The starting design is a helical minibinder of 79 residues directed at a peptidyl-prolyl cis-trans isomerase, and it has no reliably predicted way of sitting on that target. All structures and binding effects described here are inferred by computation, and none has been measured.

Target sequence: MAKIATIETNKGTLTAELFAGEAPKTVENFEKLANSGFYDGVKFHRVIPDFVVQGGDPQSRDLPEGDRRIGSGGPGWQIPCETKGNPHTHKVGALSMAHAGRDTGGSQFFLVLSESNTRHLNGVHTVYGQVTEGLEILPTIVQNDHMVSVRVADVD

Starting binder sequence: MASNRSRRLSPEAKEALRELAPEWERMSPAEREARSREVAERFGVLEEVVKVYLYALIGQRRGGLYEEEEALDEALEEV

In silico complex, binder last:
Amino acid sequence: MAKIATIETNKGTLTAELFAGEAPKTVENFEKLANSGFYDGVKFHRVIPDFVVQGGDPQSRDLPEGDRRIGSGGPGWQIPCETKGNPHTHKVGALSMAHAGRDTGGSQFFLVLSESNTRHLNGVHTVYGQVTEGLEILPTIVQNDHMVSVRVADVD
Amino acid sequence: MASNRSRRLSPEAKEALRELAPEWERMSPAEREARSREVAERFGVLEEVVKVYLYALIGQRRGGLYEEEEALDEALEEV
């Protein structure tokens, strides 16, 4: 049973396969947040060309642009890193868990724009998905673009 | 003559990179490559080591992509 995320942005729609077998807690957390509407309207508050597209802080939806608190928010809980026994690395289009130190991830995540520029993150951040459709949209995302919706569905 | 490019960043190099990081973050990818090469030449360090360190520094800015200094130093020795 595969889990697929549909990430609709104001620049177009991304489809990602989620690695529930290798990162079950991370995928479950993402699915719960997505399907409850947590990410609806949330921005990509940090976009660095040739590096990452980062989002998932609900404060980016709710606070004025430029507020220095943006980047510190989450869902009110934390989950453990699932890097042990996880063979996935930060390839272009990888979906990975942001955090402020091991076992502090909440809702923030990043999409990888460059494998070579993110290899230091391998084994440090949980890779829990891979964009399989819409990869061409990723480099068009700029800071403060937003997610219209994020939904996770099971597929056969 | 043997190359003396190092994988190790001196404290002086690390300080210079911390000062550069905010400006470097705002550069285009091409400018980032050129500036990283310039710093690598200045300090006698492999360009890839400079780039990895700078991406780690800008990742830490405003949270989210964190790496402890000691763990980063160890990772750079493997580049």

Each variant is made from, and compared with, the working design, meaning the highest-ranked sequence up to that point. Replacements always refer to the binder.

## Y66F in the loop

Y66F is predicted to be beneficial and enters the working design. The binder now takes a defined position, with Phe66, in the loop after helix 3, lying against target Ala100 and Gly101 and hydrogen bonding through its backbone to target His125. Since only a hydroxyl is removed, this patch may prefer a ring with a nonpolar tip.

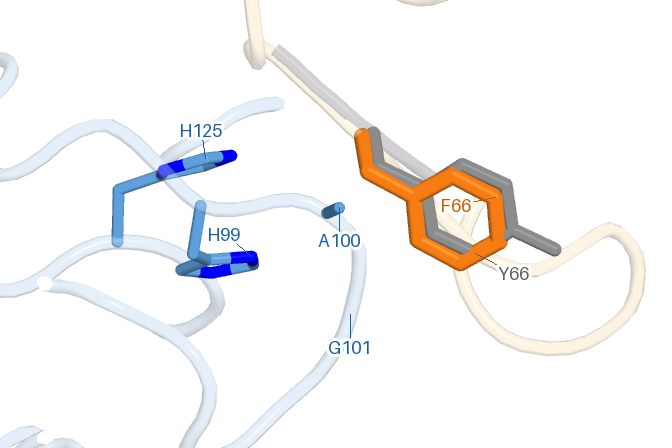
Y66F, with the old side chain in gray, the new one in orange, and target His99, Ala100, Gly101 and His125 in blue. In every panel, a dashed line is a polar contact in that particular model; the text counts only contacts that most of the models share.

## A71E in helix 4

The A71E variant ranks worse and is set aside. Binder Ala71 has no consistent contact with the target, yet glutamate here leaves the binder's placement uncertain. Direct contacts do not explain the result.

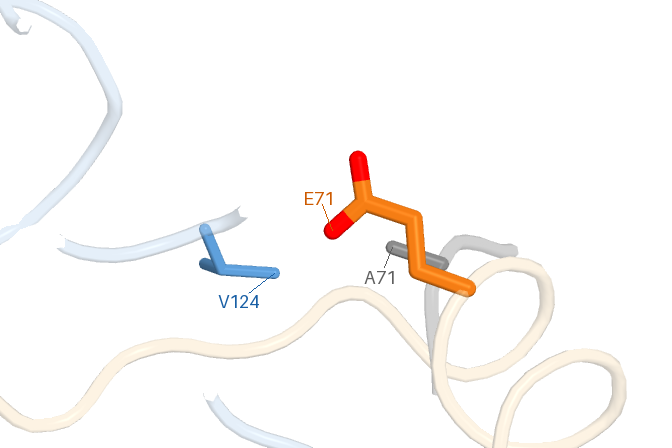
A71E, shown with target Val124.

## R62G in helix 3

R62G gives a better predicted binder and is carried forward. Binder Arg62 only grazes target Arg46 and Gly71, and glycine keeps a marginal contact with Arg46. The benefit may come from removing a bulky, positive side chain that contributes little and sits near another positive charge.

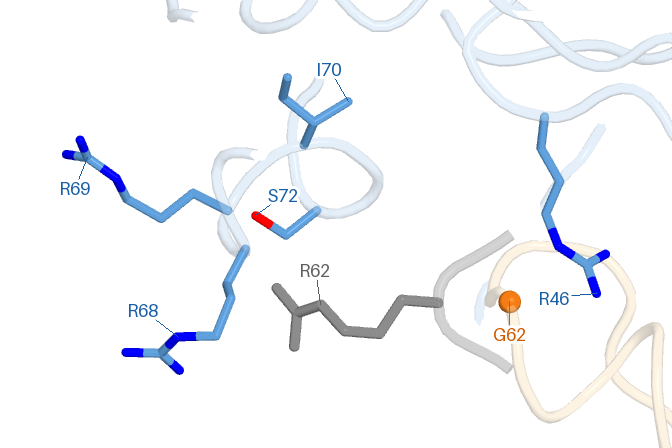
R62G, shown with target Arg46, Arg68, Arg69, Ile70 and Ser72.

## P29V+V52I in helices 2 and 3

With P29V+V52I the design ranks far better, and both replacements are kept. Binder Val29 rests on target Pro49 and Asp50, as the proline did. At binder position 52, valine reaches only target His120, whereas the longer isoleucine also meets Asn117 and Arg119. Binder Glu33 meanwhile comes close to the like charge of target Asp50. The broader packing of Ile52 is a plausible source of the gain, although this variant alone cannot separate the replacements.

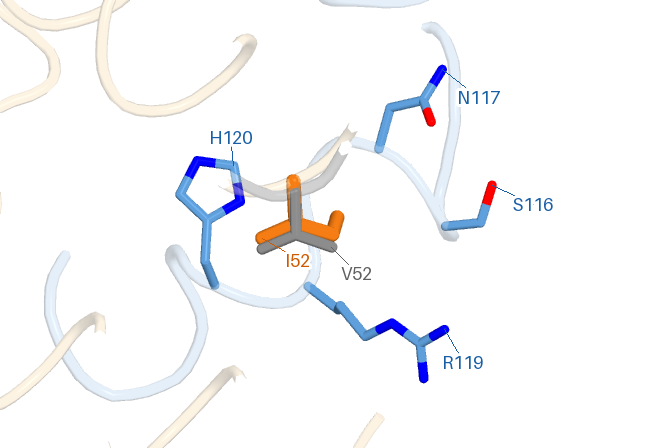
V52I, shown with target Ser116, Asn117, Arg119 and His120.

## I52K in helix 3

I52K is predicted to be strongly deleterious, so isoleucine stays. Lysine gives up the packing against target Asn117 and Arg119 and only brushes His120. Binder Glu67 also loses its contacts with target His120 and Val124. A flexible, positive side chain probably fits poorly beside Arg119, where isoleucine offers a compact nonpolar surface.

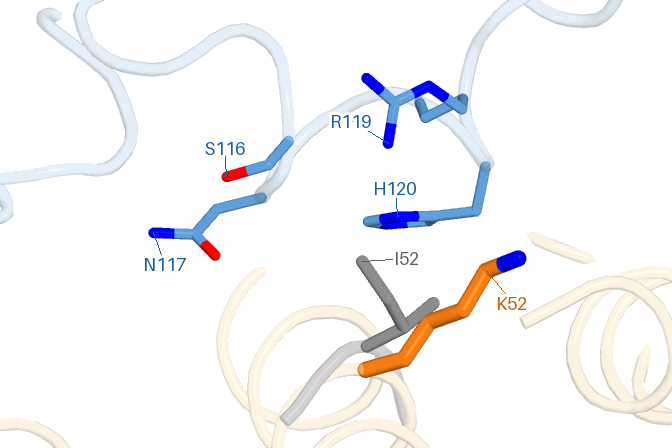
I52K, shown with target Ser116, Asn117, Arg119 and His120.

## K51E in helix 3

The charge reversal K51E ranks far worse and is dropped. Binder Lys51 makes only glancing contact with target Asn117, but the glutamate variant cannot be placed reliably. So small a contact does not account for so large an effect.

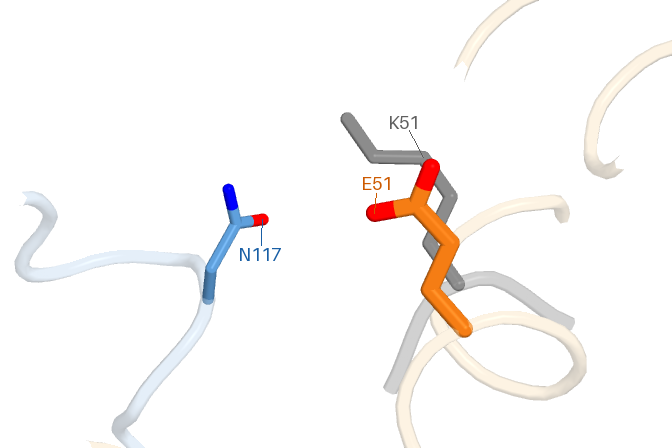
K51E laid onto the earlier design's pose, with target Asn117.

## Y55L in helix 3

Y55L yields a much poorer predicted binder, and tyrosine is retained. Binder Tyr55 lies against target Phe51 and Asn117 and hydrogen bonds to the latter, while leucine keeps the packing but cannot form the bond. Elsewhere, binder Val29 parts from target Asp50, and binder Leu72 from target His120. A new hydrogen bond from binder Lys51 to target Asn117 apparently cannot compensate for the missing ring and hydroxyl.

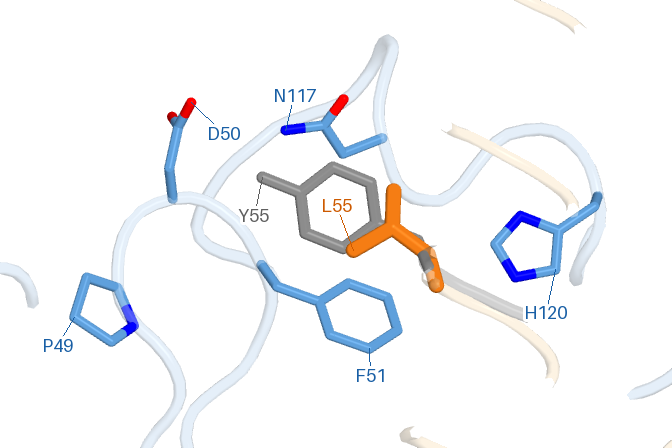
Y55L, shown with target Pro49, Asp50, Phe51, Asn117 and His120.

## G62R in helix 3

G62R, which restores the starting residue, ranks far worse and is not kept. The faint contact of glycine with target Arg46 gives way to equally faint ones with target Arg68 and Gly71, and binder Glu67 no longer rests on target His120. As with R62G, the comparison suggests that a large positive side chain is unwelcome near these target arginines.

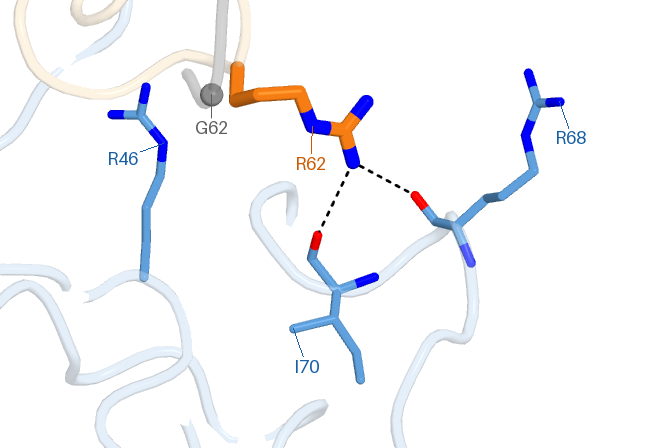
G62R, shown with target Arg46, Arg68 and Ile70.

## A56E in helix 3

A strongly deleterious effect is predicted for A56E, and alanine remains. Binder Ala56 sits directly against target His120, whereas the glutamate variant has no well-defined position on the target. The likely difficulty is fitting a longer, charged side chain into a space suited to a methyl group.

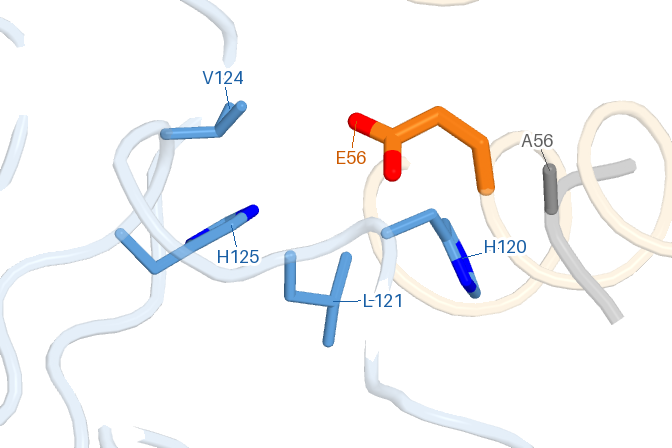
A56E, shown with target His120, Leu121, Val124 and His125.

## I52Q in helix 3

The I52Q variant is a far poorer predicted binder and is discarded. Binder Ile52 spans target Asn117, Arg119 and His120, but with glutamine no dependable arrangement emerges. Because uncharged glutamine fares badly, as lysine does, the loss of a branched nonpolar surface is a likelier common cause than charge alone.

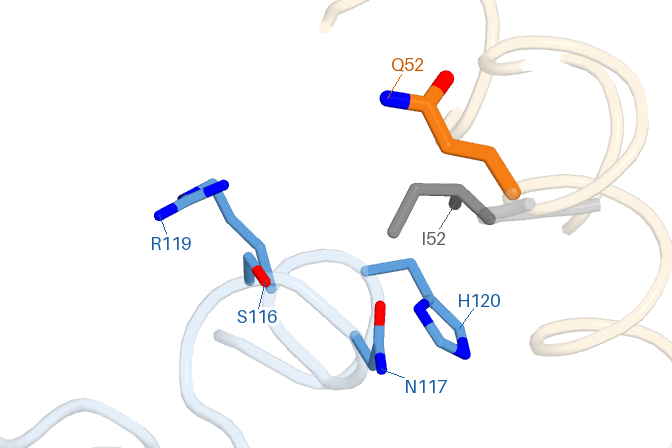
I52Q, shown with target Ser116, Asn117, Arg119 and His120.

## E25H in helix 1

E25H ranks far worse, leaving the working design unchanged. Binder Glu25 forms a salt bridge with target Arg46, while histidine lacks the negative charge and merely skims target Ile48. The backbone of binder Gly59 gains a hydrogen bond to Arg46, but this seems a poor substitute for the charge pair.

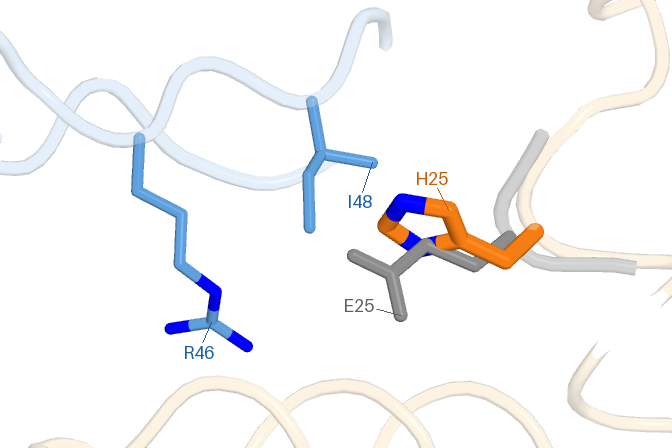
E25H, shown with target Arg46 and Ile48.

## E48R+L65P in helix 3 and the loop

The pair E48R+L65P is predicted to be highly deleterious, and neither replacement is adopted. In the working design, binder Glu48 forms a salt bridge with target Arg119, and binder Leu65 nestles among target Phe51, Val52, Phe110 and Leu121. The variant's placement is unresolved. Arginine would set like charges together, while proline would fill less of the hydrophobic pocket and constrain the loop, so either or both could be responsible.

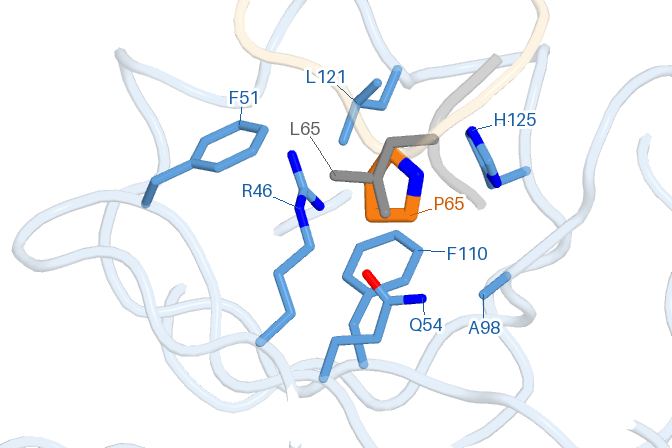
L65P, shown with target Arg46, Phe51, Gln54, Ala98, Phe110, Leu121 and His125.

## E25L+L72A in helices 1 and 4

Combining E25L+L72A gives a much poorer predicted binder, which is set aside. Leucine cannot reproduce the salt bridge from binder Glu25 to target Arg46, and alanine removes most of the side chain that binder Leu72 lays against target His120. No convincing complex is modelled. The E25H result suggests that losing the charge could suffice, so the separate importance of Leu72 remains open.

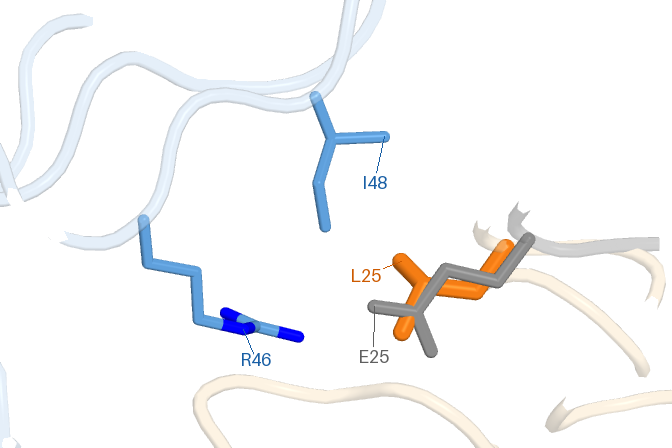
E25L, shown with target Arg46 and Ile48.

## Y55S in helix 3

With Y55S the design ranks far worse, and tyrosine stays. Binder Tyr55 covers target Phe51 and hydrogen bonds to target Asn117, whereas the serine variant finds no settled position. Serine retains a hydroxyl but is probably too short to deliver it to the same place. Taken with Y55L, this suggests that neither nonpolar bulk nor a hydroxyl is enough alone.

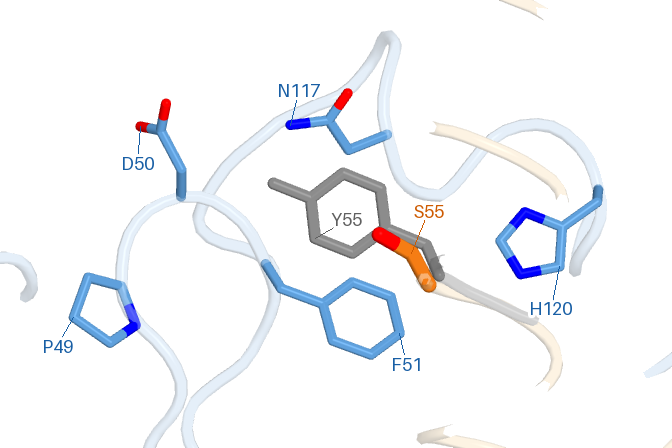
Y55S laid onto the earlier design's pose, with target Pro49, Asp50, Phe51, Asn117 and His120.

## E67I in the loop

E67I is predicted to be beneficial and joins the working design. Both glutamate and isoleucine lie against target His120 and Val124, so the partners are unchanged. A branched hydrocarbon probably suits the histidine ring and the valine better, and avoids the cost of partly shielding a carboxylate from water.

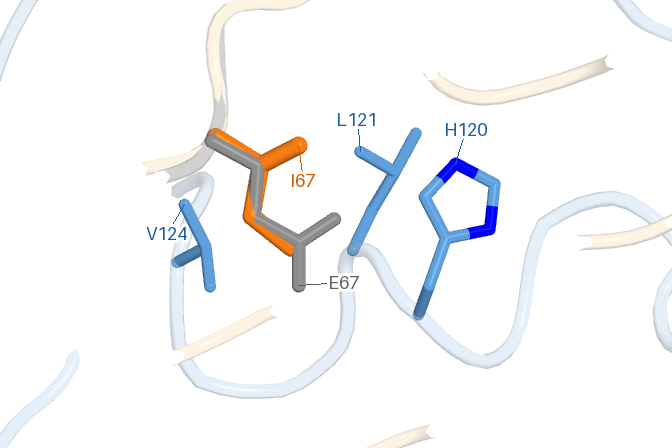
E67I, shown with target His120, Leu121 and Val124.

## E33R in helix 2

E33R is predicted to be about neutral and is not carried forward. Binder Glu33 lies near the negative charge of target Asp50, and arginine removes that pairing without finding a lasting partner of its own. Binder Lys51 gains a hydrogen bond to target Asn117, and binder Ile52 regains contact with target Arg119, which is absent in the current working design. The proximity of the acids appears to cost little.

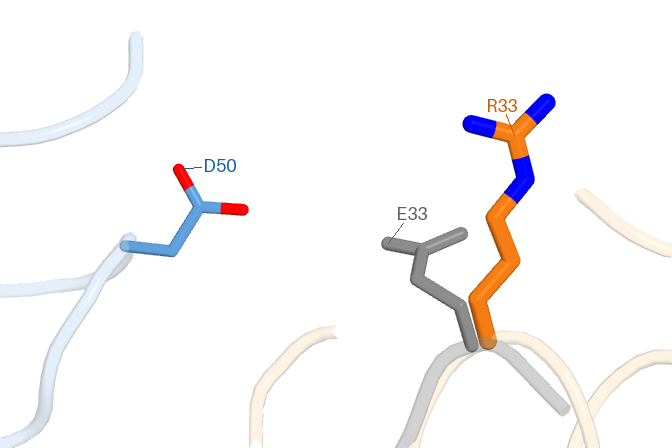
E33R, shown with target Asp50.

## Y55S with Ile67 present

Applied to the working design that now carries Ile67, Y55S ranks worse and is again rejected. This time the complex is defined, and binder Ser55 still touches target Phe51. It loses the tyrosine's packing and hydrogen bond with target Asn117, however, and binder Ile52 also parts from that residue. The milder penalty may reflect support from Ile67 in the loop.

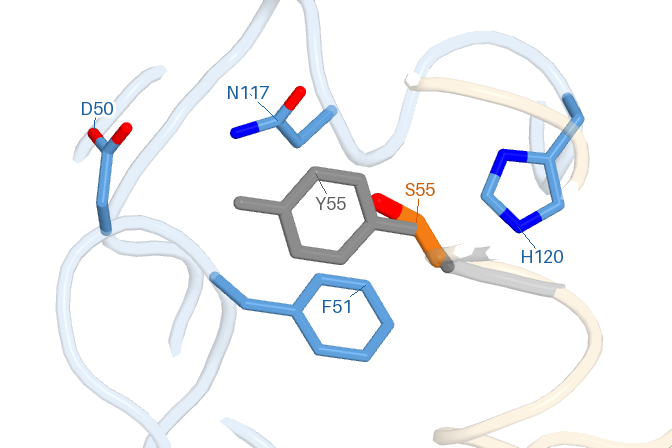
Y55S, shown with target Asp50, Phe51, Asn117 and His120.

## V29P in helix 2

The reversion V29P ranks about the same, so valine is left in place. Either residue rests on target Pro49 and Asp50, and with proline, binder Glu33 is no longer close to Asp50. This indifference suggests that V52I supplies most of the benefit of P29V+V52I, although the background now also includes Ile67.

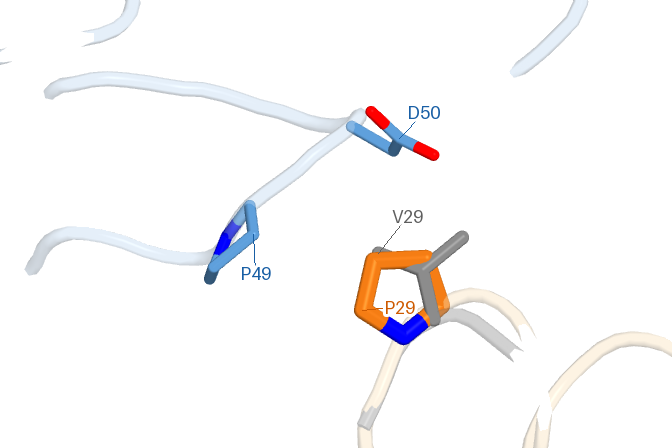
V29P, shown with target Pro49 and Asp50.

## G59V+F66N in helix 3 and the loop

G59V+F66N produces a far poorer predicted binder, and neither replacement is kept. Binder Val59 presses against target Arg46 and Phe51, which glycine hardly reaches. Binder Asn66 keeps the contact with target Ala100 and the backbone hydrogen bond to target His125, but loses the phenylalanine's packing against target His99 and Gly101 and its backbone pairing with His99. Binder Ile58 also leaves target Phe51, while binder Leu65 gains contact with target Gln54. Loss of the ring, crowding by valine, or both could explain the decline.

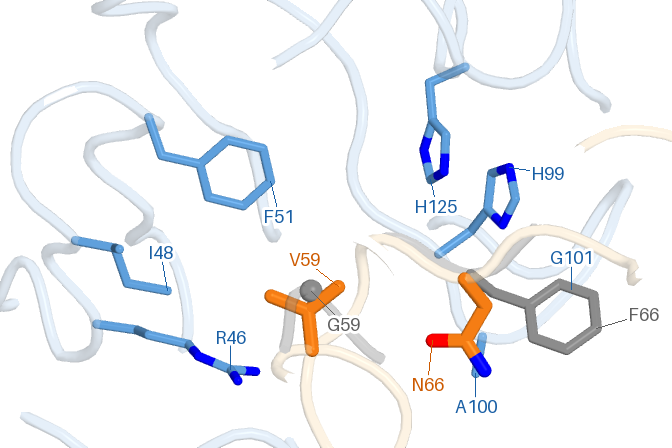
G59V+F66N, shown with target Arg46, Ile48, Phe51, His99, Ala100, Gly101 and His125.

## The final design and the target's preferences

The best design overall carries P29V+V52I+R62G+Y66F+E67I. It ranks far better than the start, and its interface is predicted with confidence.

Final binder sequence: MASNRSRRLSPEAKEALRELAPEWERMSVAEREARSREVAERFGVLEEVVKIYLYALIGQRGGGLFIEEEALDEALEEV

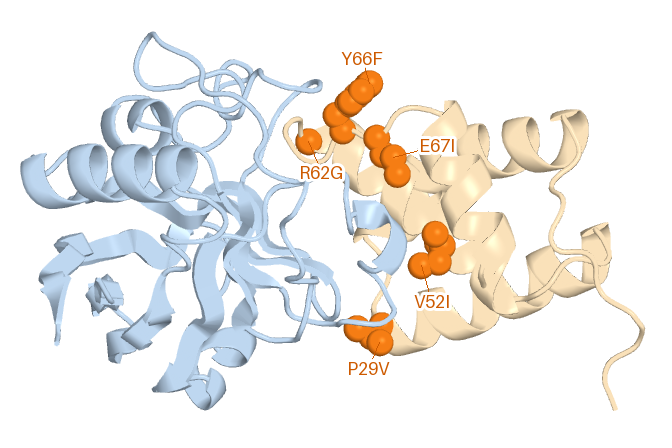
The whole final complex, with the target in pale blue, the binder in pale orange, and side chains that differ from the start as orange spheres.

The predictions favor a binder loop that combines nonpolar side chains with backbone hydrogen bonds. Binder Leu65 occupies the pocket formed by target Phe51, Val52, Phe110 and Leu121, although no variant tests it alone. Phenylalanine is preferred to tyrosine at binder position 66, against target His99, Ala100 and Gly101, and isoleucine to glutamate at position 67, against target His120 and Val124. The backbone of binder Gly63 bonds to target Gln54, while those of binder Gly64 and Phe66 pair with that of target His99.

On helix 3, the favored residues are a branched, nonpolar Ile52 and a Tyr55 that supplies both a ring for target Phe51 and a hydrogen bond to target Asn117. A small binder Ala56 suits the approach to target His120, which binder Leu72 and Ala75 also cover. Acidic side chains at binder positions 25 and 48 complement target Arg46 and Arg119, respectively, with the more direct evidence for Glu25.

The predictions disfavor polar or charged side chains at binder position 52, smaller ones at 55, arginine at 62, loss of the acid at 25, and glutamate at 51, 56 or 71. Binder positions 29 and 33 tolerate the alternatives tried and appear to matter less for predicted binding.